# Reading a nanobody's interface with a bacterial PIN domain

Our target is a bacterial PIN domain-containing protein, and our binder is a nanobody.

Target sequence: MRVLIDTHVFIWWTSDVKKLSSRVHDLLLNPSTEAILSMVSIWEMQIKLSLGKLQFRTALSELVDDEINRNRIELLPLSLSHIYALSNLPNHHRDPFDRILIAQSMDEDLQILSIDEKFDAYGVKRLW

Starting nanobody: QVQLQESGGGLVQAGGSLRLSCAASGRTFSLYSMGWFRQAPGKEREFVATIVLSYGSTYYTDSVKGRFTISRDNAKNTVYLQMNSLKPDDTAVYYCAASERLRRNFRRSDVYDYWGQGTQVTVSS

Modelled complex:
């Protein structure tokens, strides 16, 4: 099973596991799950760190490197096909980061882990 | 820093039982999981069991499922390994391990941050 994790799910996975649903928690611990983090989520976290809206115990680069190299998180780069897929999205969200994640989910045929029920309006396969 | 201390090892006849304990001390609030590995002479350290401290989810290697139970004392930062129906093949040094991160590859020893000194379990035929 291939899943795209949204930015908040990644933050909670690394820093506040009790905020995850039991379903998402168990899914991420299943050895068959291919967990995917978008570069867009890393960009969003960098912005939030710069604004003082997010804190980690370590540098973001160290956290991401550890998750990719030692915790089996796969990195999804941003491609032009992801960006162009935005033109097919209705205007249910205003957050550009969420819109890119939705576009990537659709373009890559990925299920998305997110608490945000607004994702359902796009027809993506959301798990919580 | 976290320190782990195992206890409860010993000599037991096949078919018998032992209960191992691992007491964690120090900055234990930072721990997300604790577990057990074992190492027989001349063999690689192998995964036995782990418990995720936030949810209490438990995981076992196949060879111990149904015979071993990992549990925790919610009040004392201690995990236990109840080992029933012991076999000579269970003979090993048992190590407690703990991680400050929730690890998707928790069967691998290199993802654990802290280790105990080990306790010998010997199962005679």
């Amino acid at each position: 099973m291939r899943v795209l994790i949204d930015t908040h799910v990644f933050i909670w996975w690394t820093s506040d596991v009790k905020k995850l649903s039991s379903r998402v928690h168990d899914l991420l611990l299943n050895p068959s799950t291919e967990a995917i983090l978008s570069m867009v989520s890393i960009w969003e976290m960098q912005i939030k760190l710069s604004l003082g809206k997010l804190q980690f115990r370590t540098a973001l680069s160290e956290l991401v490197d550890d998750e990719i190299n030692r915790n089996r998180i796969e990195l999804l780069p941003l491609s032009l096909s992801h960006i162009y897929a935005l033109s097919n999205l209705p205007n249910h969200h205003r957050d550009p980061f969420d819109r890119i994640l939705i576009a990537q989910s659709m373009d890559e045929d990925l299920q998305i882990l997110s608490i945000d029920e607004k994702f359902d309006a796009y027809g993506v396969k959301r798990l919580w | 820093q976290v320190q782990l201390q195992e206890s409860g090892g010993g000599l037991v006849q096949a078919g018998g039982s032992l209960r191992l304990s691992c007491a964690a001390s120090g900055r234990t609030f930072s721990l997300y999981s604790m577990g057990w590995f074992r190492q027989a002479p001349g063999k690689e350290r192998e995964f036995v069991a782990t418990i995720v401290l936030s949810y209490g989810s438990t995981y076992y290697t196949d060879s111990v499922k149904g015979r071993f139970t990992i549990s925790r004392d919610n009040a004392k930062n201690t995990v236990y390994l109840q080992m029933n129906s012991l076999k000579p093949d269970d003979t090993a040094v048992y190590y407690c391990a703990a991680s400050e991160r929730l690890r998707r590859n928790f069967r691998r020893s290199d993802v654990y941050d802290y280790w105990g000194q080990g306790t010998q379990v010997t199962v005679s035929s």

Numbering runs sequentially along each chain, without an antibody scheme. All structures and binding changes here are computed by a structure prediction model, not measured.

Let's look at the site. On one side, the target presents Trp13, Val17, His25 and Leu29, with Lys18 and Asp26 nearby. On the other, it has a polar stretch containing Asp66, Glu67, Arg70, Asn71 and Arg72. The nanobody's CDR1 and CDR2 loops meet the first side, while CDR3 spans both. The starting design is our current lead.

## 1. Position 103

We begin in CDR3, changing arginine 103 to tyrosine, and the design is predicted to bind worse. The arginine forms a salt bridge with the target's Asp66, though it also lies near the positive Arg70. A neutral tyrosine cannot keep that bridge, which may be the cost, but the model gives no reliable pose to check.

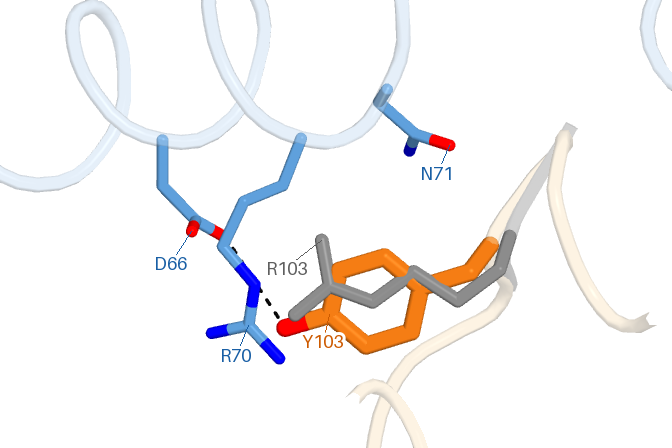
Arginine 103 to tyrosine near Asp66, Arg70 and Asn71, with the old side chain gray, the new one orange and target residues blue. Here and below, any dashes link polar atoms that lie close in one sampled model; the discussion ignores those that don't recur across predictions.

## 2. Position 106

Changing phenylalanine 106 to valine, also in CDR3, is disfavored by the calculation. The ring rests against the target's Leu29. A short, branched valine may not reach that far, although its placement is uncertain.

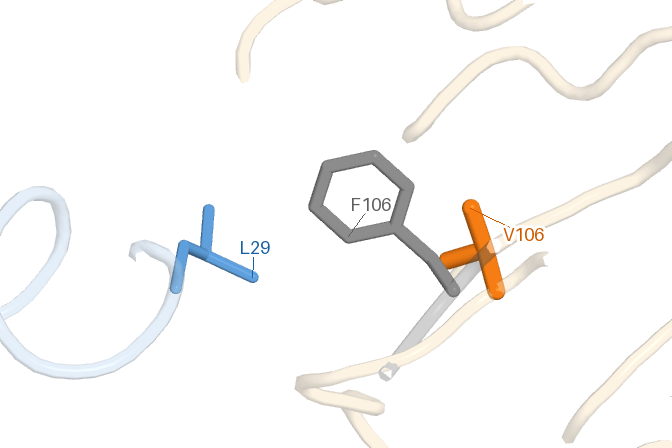
Phenylalanine 106 to valine, beside the target's Leu29.

## 3. Position 111

Further along CDR3 we take valine 111 to tyrosine, and the modelled interaction gets much weaker. Valine only grazes the target's Arg70, so there is little contact to lose. Perhaps the large ring disturbs the loop, but without a dependable pose that is a guess.

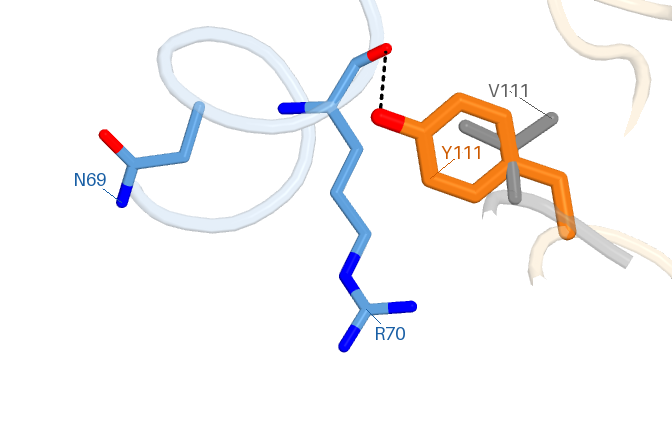
Valine 111 to tyrosine, with the target's Asn69 and Arg70.

## 4. Positions 103 and 111

Now we pair arginine 103 to tyrosine with valine 111 to alanine. The combination is predicted to be deleterious, and again the model cannot settle on a pose. Position 103 gives up the charge that pairs with the target's Asp66, and shrinking the side chain beside Arg70 does not rescue the design.

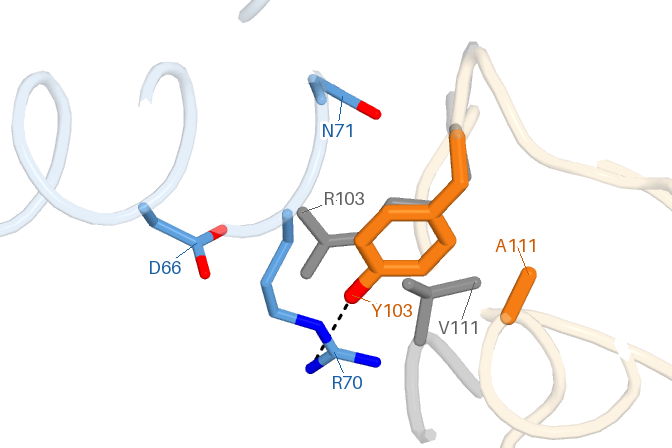
Arginine 103 to tyrosine and valine 111 to alanine, with the target's Asp66, Arg70 and Asn71.

## 5. Position 105

What about asparagine 105 to leucine, in CDR3? This is predicted to be roughly neutral. Asparagine hydrogen-bonds to the backbone of the target's Arg70 and touches Arg72, whereas leucine lies against Arg70, Asn71 and Arg72. The added packing may offset the lost bond, though neighboring contacts shift too. We keep asparagine.

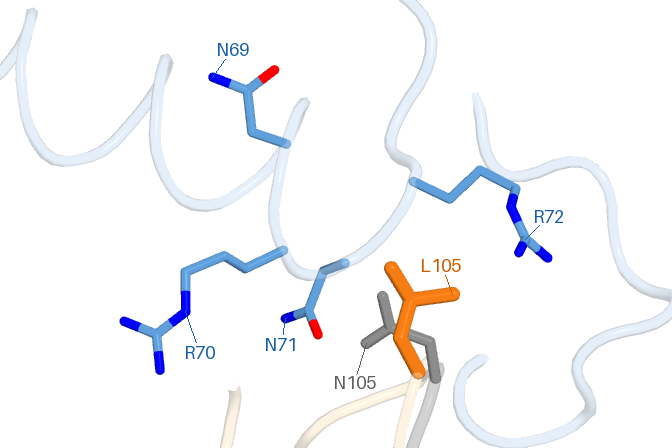
Asparagine 105 to leucine, along the target's Asn69, Arg70, Asn71 and Arg72.

## 6. Positions 55 and 102

Here we change tyrosine 55 to phenylalanine in CDR2 and leucine 102 to valine in CDR3. The design is predicted to bind better and becomes the current lead.

Without its hydroxyl, the ring at 55 trades a hydrogen bond to the backbone of the target's Leu20 for packing against that residue, while staying on Val17, Ser22 and His25. Valine 102 lets go of Leu29 but keeps Trp13, Val17 and a backbone hydrogen bond to Asn71. The nanobody's Tyr32 also moves its hydrogen bond from the Ser15 backbone to His25. We cannot say which substitution earns the credit.

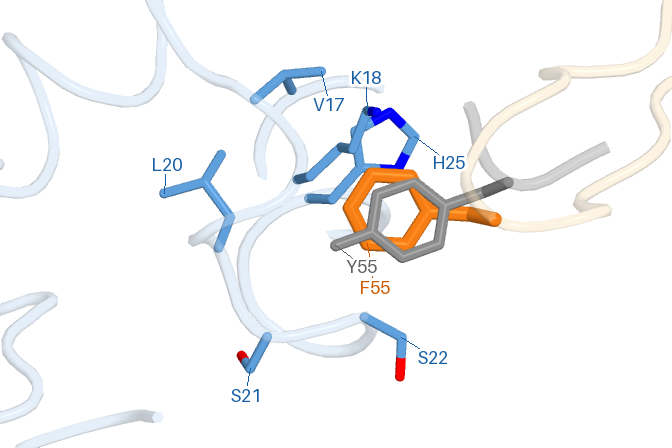
Tyrosine 55 to phenylalanine, among the target's Val17, Leu20, Ser22 and His25.

## 7. Position 54

Next door in CDR2, serine 54 to tyrosine is favored by the calculation. In the current lead, serine scarcely reaches the target's Lys18, but tyrosine packs against it. An aromatic face suits lysine's long hydrocarbon stem, which plausibly explains the gain. We carry Tyr54 forward.

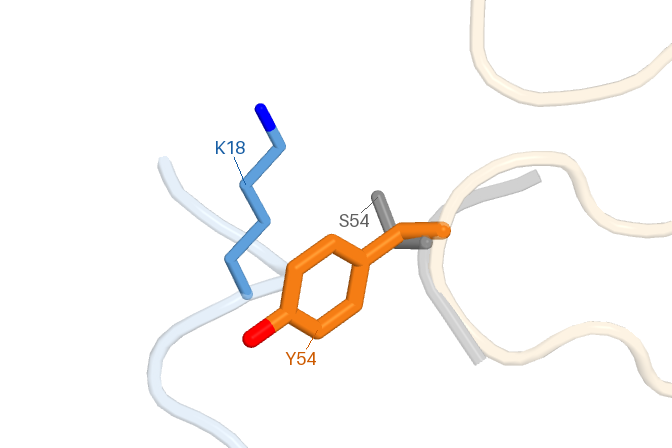
Serine 54 to tyrosine, beside the target's Lys18.

## 8. Positions 103 and 106

With arginine 103 to histidine and phenylalanine 106 to methionine, the modelled interaction weakens. Methionine still meets the target's Leu29. Histidine, shorter than arginine and mostly uncharged, loses the Asp66 salt bridge and only brushes Leu29 and Asn71. The nanobody's Arg101 also loses its bridge to Glu67. Lost charge pairing is a likely cause, but we cannot separate the substitutions.

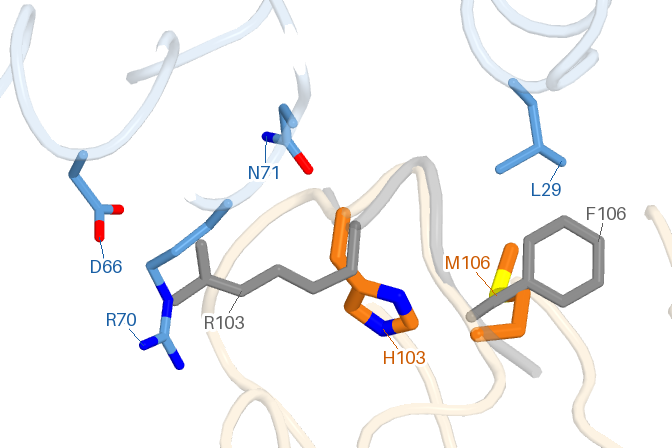
Arginine 103 to histidine and phenylalanine 106 to methionine, with the target's Leu29, Asp66, Arg70 and Asn71.

## 9. Position 57

Back in CDR2, we change serine 57 to glutamate, and predicted binding gets worse. Serine hydrogen-bonds to the target's Asp26. Glutamate still touches that residue, but replaces the bond with neighboring negative charges, which probably repel.

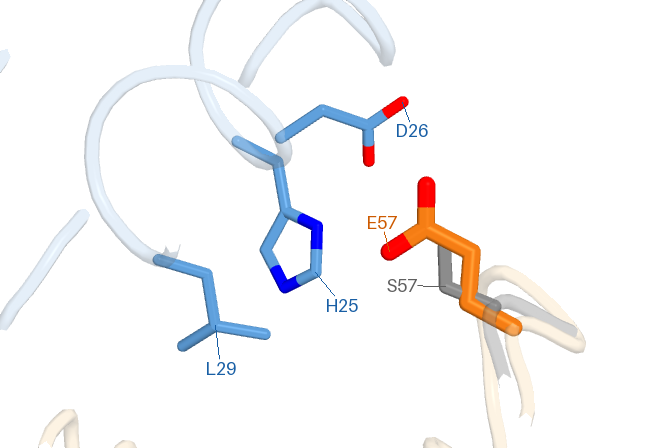
Serine 57 to glutamate, near the target's His25, Asp26 and Leu29.

## 10. Position 59

Tyrosine 59 to leucine, also in CDR2, leaves the modelled interaction about the same. Either side chain sits against the target's Leu29, suggesting that this contact needs nonpolar surface more than a ring. The current lead keeps its tyrosine.

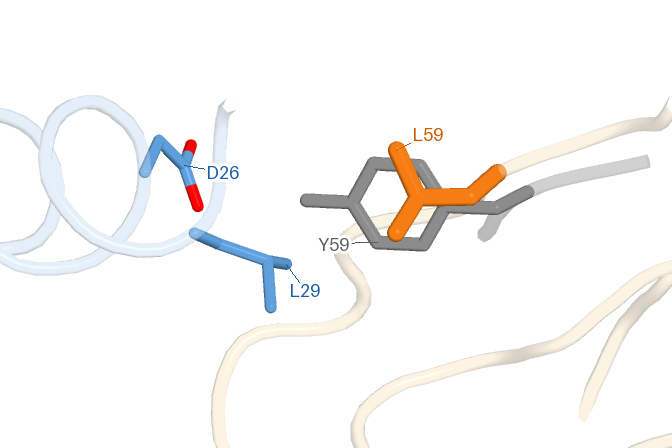
Tyrosine 59 to leucine, with the target's Asp26 and Leu29.

## 11. Positions 55 and 59

We now combine phenylalanine 55 to tyrosine with tyrosine 59 to phenylalanine, and the calculation disfavors the pair. Position 59 stays on the target's Leu29. Tyrosine 55 still contacts Ser22 and His25, but hydrogen-bonds to the backbones of Val17 and Leu20 instead of packing against them. This hints that nonpolar contact suits the spot better, though the change at 59 could contribute.

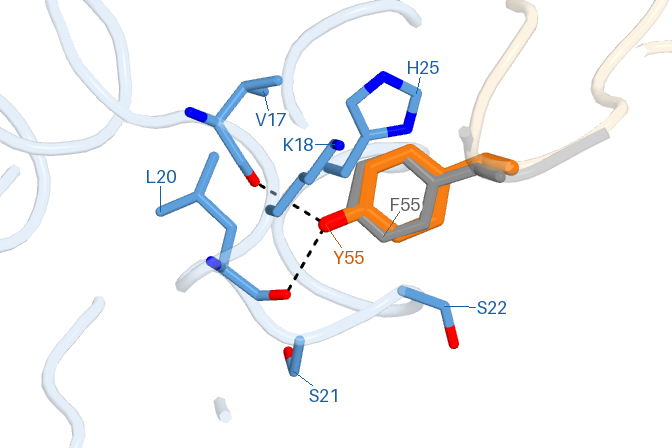
Phenylalanine 55 to tyrosine, among the target's Val17, Leu20, Ser22 and His25.

## 12. Position 101

In CDR3, arginine 101 to glycine is predicted to be deleterious. Arginine bridges to the target's Asp66 and Glu67, while glycine holds no lasting contact. The nanobody's Arg103 loses its bridge to Asp66 as well, so Arg101 may also help hold the loop against this acidic patch.

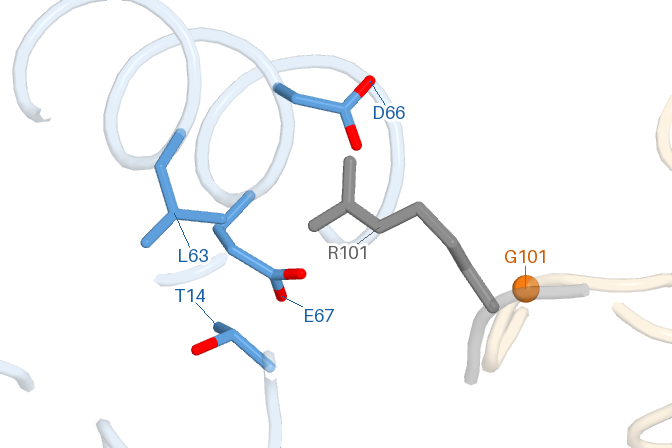
Arginine 101 to glycine, with the target's Thr14, Leu63, Asp66 and Glu67.

## 13. Positions 55 and 101

Put phenylalanine 55 to isoleucine together with arginine 101 to glycine, and the design is predicted to bind far worse. The drop exceeds that of glycine alone, so isoleucine appears to add a cost. It may fail to cover the target's Val17, Leu20, Ser22 and His25 as the flat ring does, but we have no trustworthy pose to inspect.

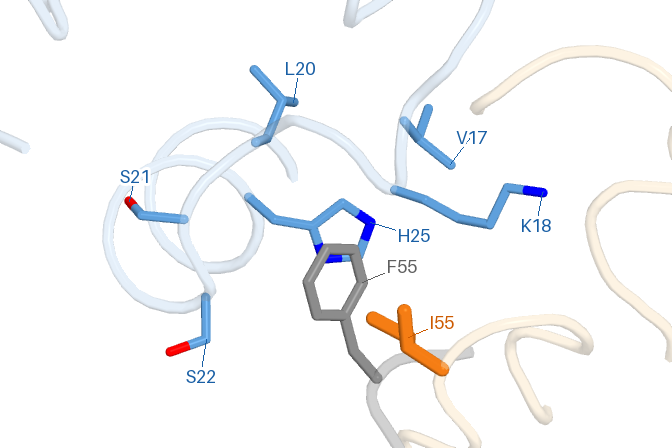
Phenylalanine 55 to isoleucine, near the target's Val17, Leu20, Ser22 and His25.

## 14. Positions 54 and 106

Tyrosine 54 to tryptophan, together with phenylalanine 106 to leucine, weakens the modelled interaction. The new side chains keep the same target partners, Lys18 and Leu29 respectively, so those contacts don't explain the result. Elsewhere, the nanobody's Arg101 loses Glu67 and sits near the like-charged Arg70, which may contribute.

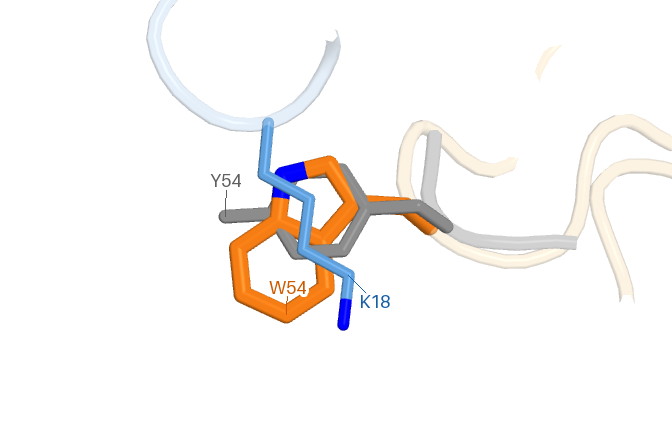
Tyrosine 54 to tryptophan, beside the target's Lys18.

## 15. Position 102

Changing valine 102 to alanine in CDR3 is predicted to be beneficial. Alanine gives up the target's Val17 but keeps Trp13 and the backbone hydrogen bond to Asn71. Meanwhile, the nanobody's Asn105 regains its bond to the Arg70 backbone. Perhaps a smaller side chain lets the loop settle more comfortably. This design becomes the current lead.

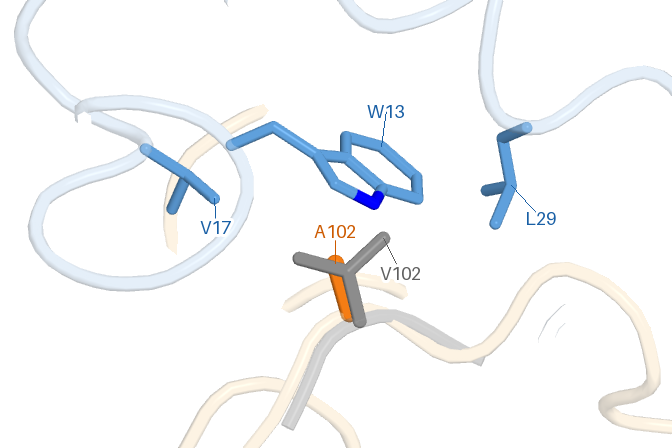
Valine 102 to alanine, with the target's Trp13, Val17 and Leu29.

## 16. Position 101

With Ala102 in place, we change arginine 101 to glycine, and the calculation strongly disfavors it. Its salt bridges to the target's Asp66 and Glu67 disappear, and the nanobody's Arg103 ends up near the positive Arg70. As before, the lost charge pairing is the likely cause, so Arg101 stays.

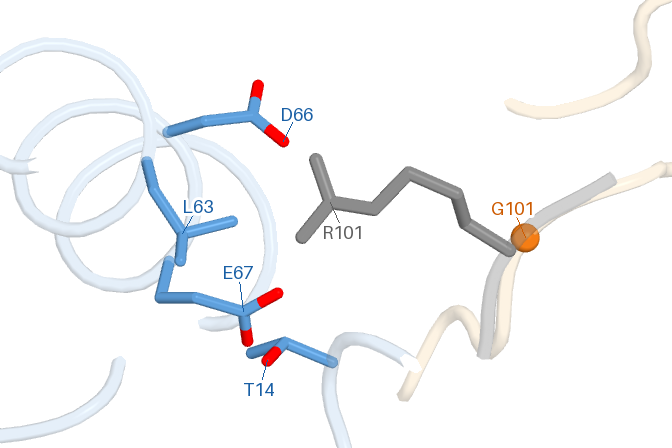
Arginine 101 to glycine, with the target's Thr14, Leu63, Asp66 and Glu67.

## What this target wants

Our best design is number 15, carrying Tyr54, Phe55 and Ala102. It has a confidently modelled interface and is predicted to bind far better than the start.

Final nanobody: QVQLQESGGGLVQAGGSLRLSCAASGRTFSLYSMGWFRQAPGKEREFVATIVLYFGSTYYTDSVKGRFTISRDNAKNTVYLQMNSLKPDDTAVYYCAASERARRNFRRSDVYDYWGQGTQVTVSS

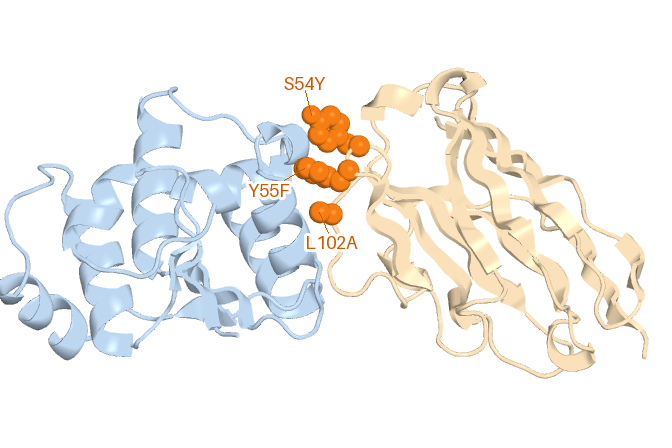
The final complex, with the target pale blue, the nanobody pale orange and side chains that differ from the start as orange spheres.

In CDR3, the predictions favor arginines at 101 and 103, facing the target's Asp66 and Glu67. Between them they favor a small residue at 102, touching Trp13 while its backbone bonds to Asn71. The nanobody's Arg104 hydrogen-bonds to the target backbone at Leu28, Thr33 and Arg72, though we never test it. Phenylalanine remains the preferred choice at 106, against Leu29.

In CDR2, they favor tyrosine at 54 against the target's Lys18, serine at 57 bonding to Asp26, and probably phenylalanine at 55, across the surface from Val17 to His25. Positions 59 and 105 each tolerate leucine.

The changes to avoid, by these predictions, are removing the positive charge at 101 or 103, placing a negative charge beside the target's Asp26, shrinking 106 to valine and putting a bulky tyrosine at 111.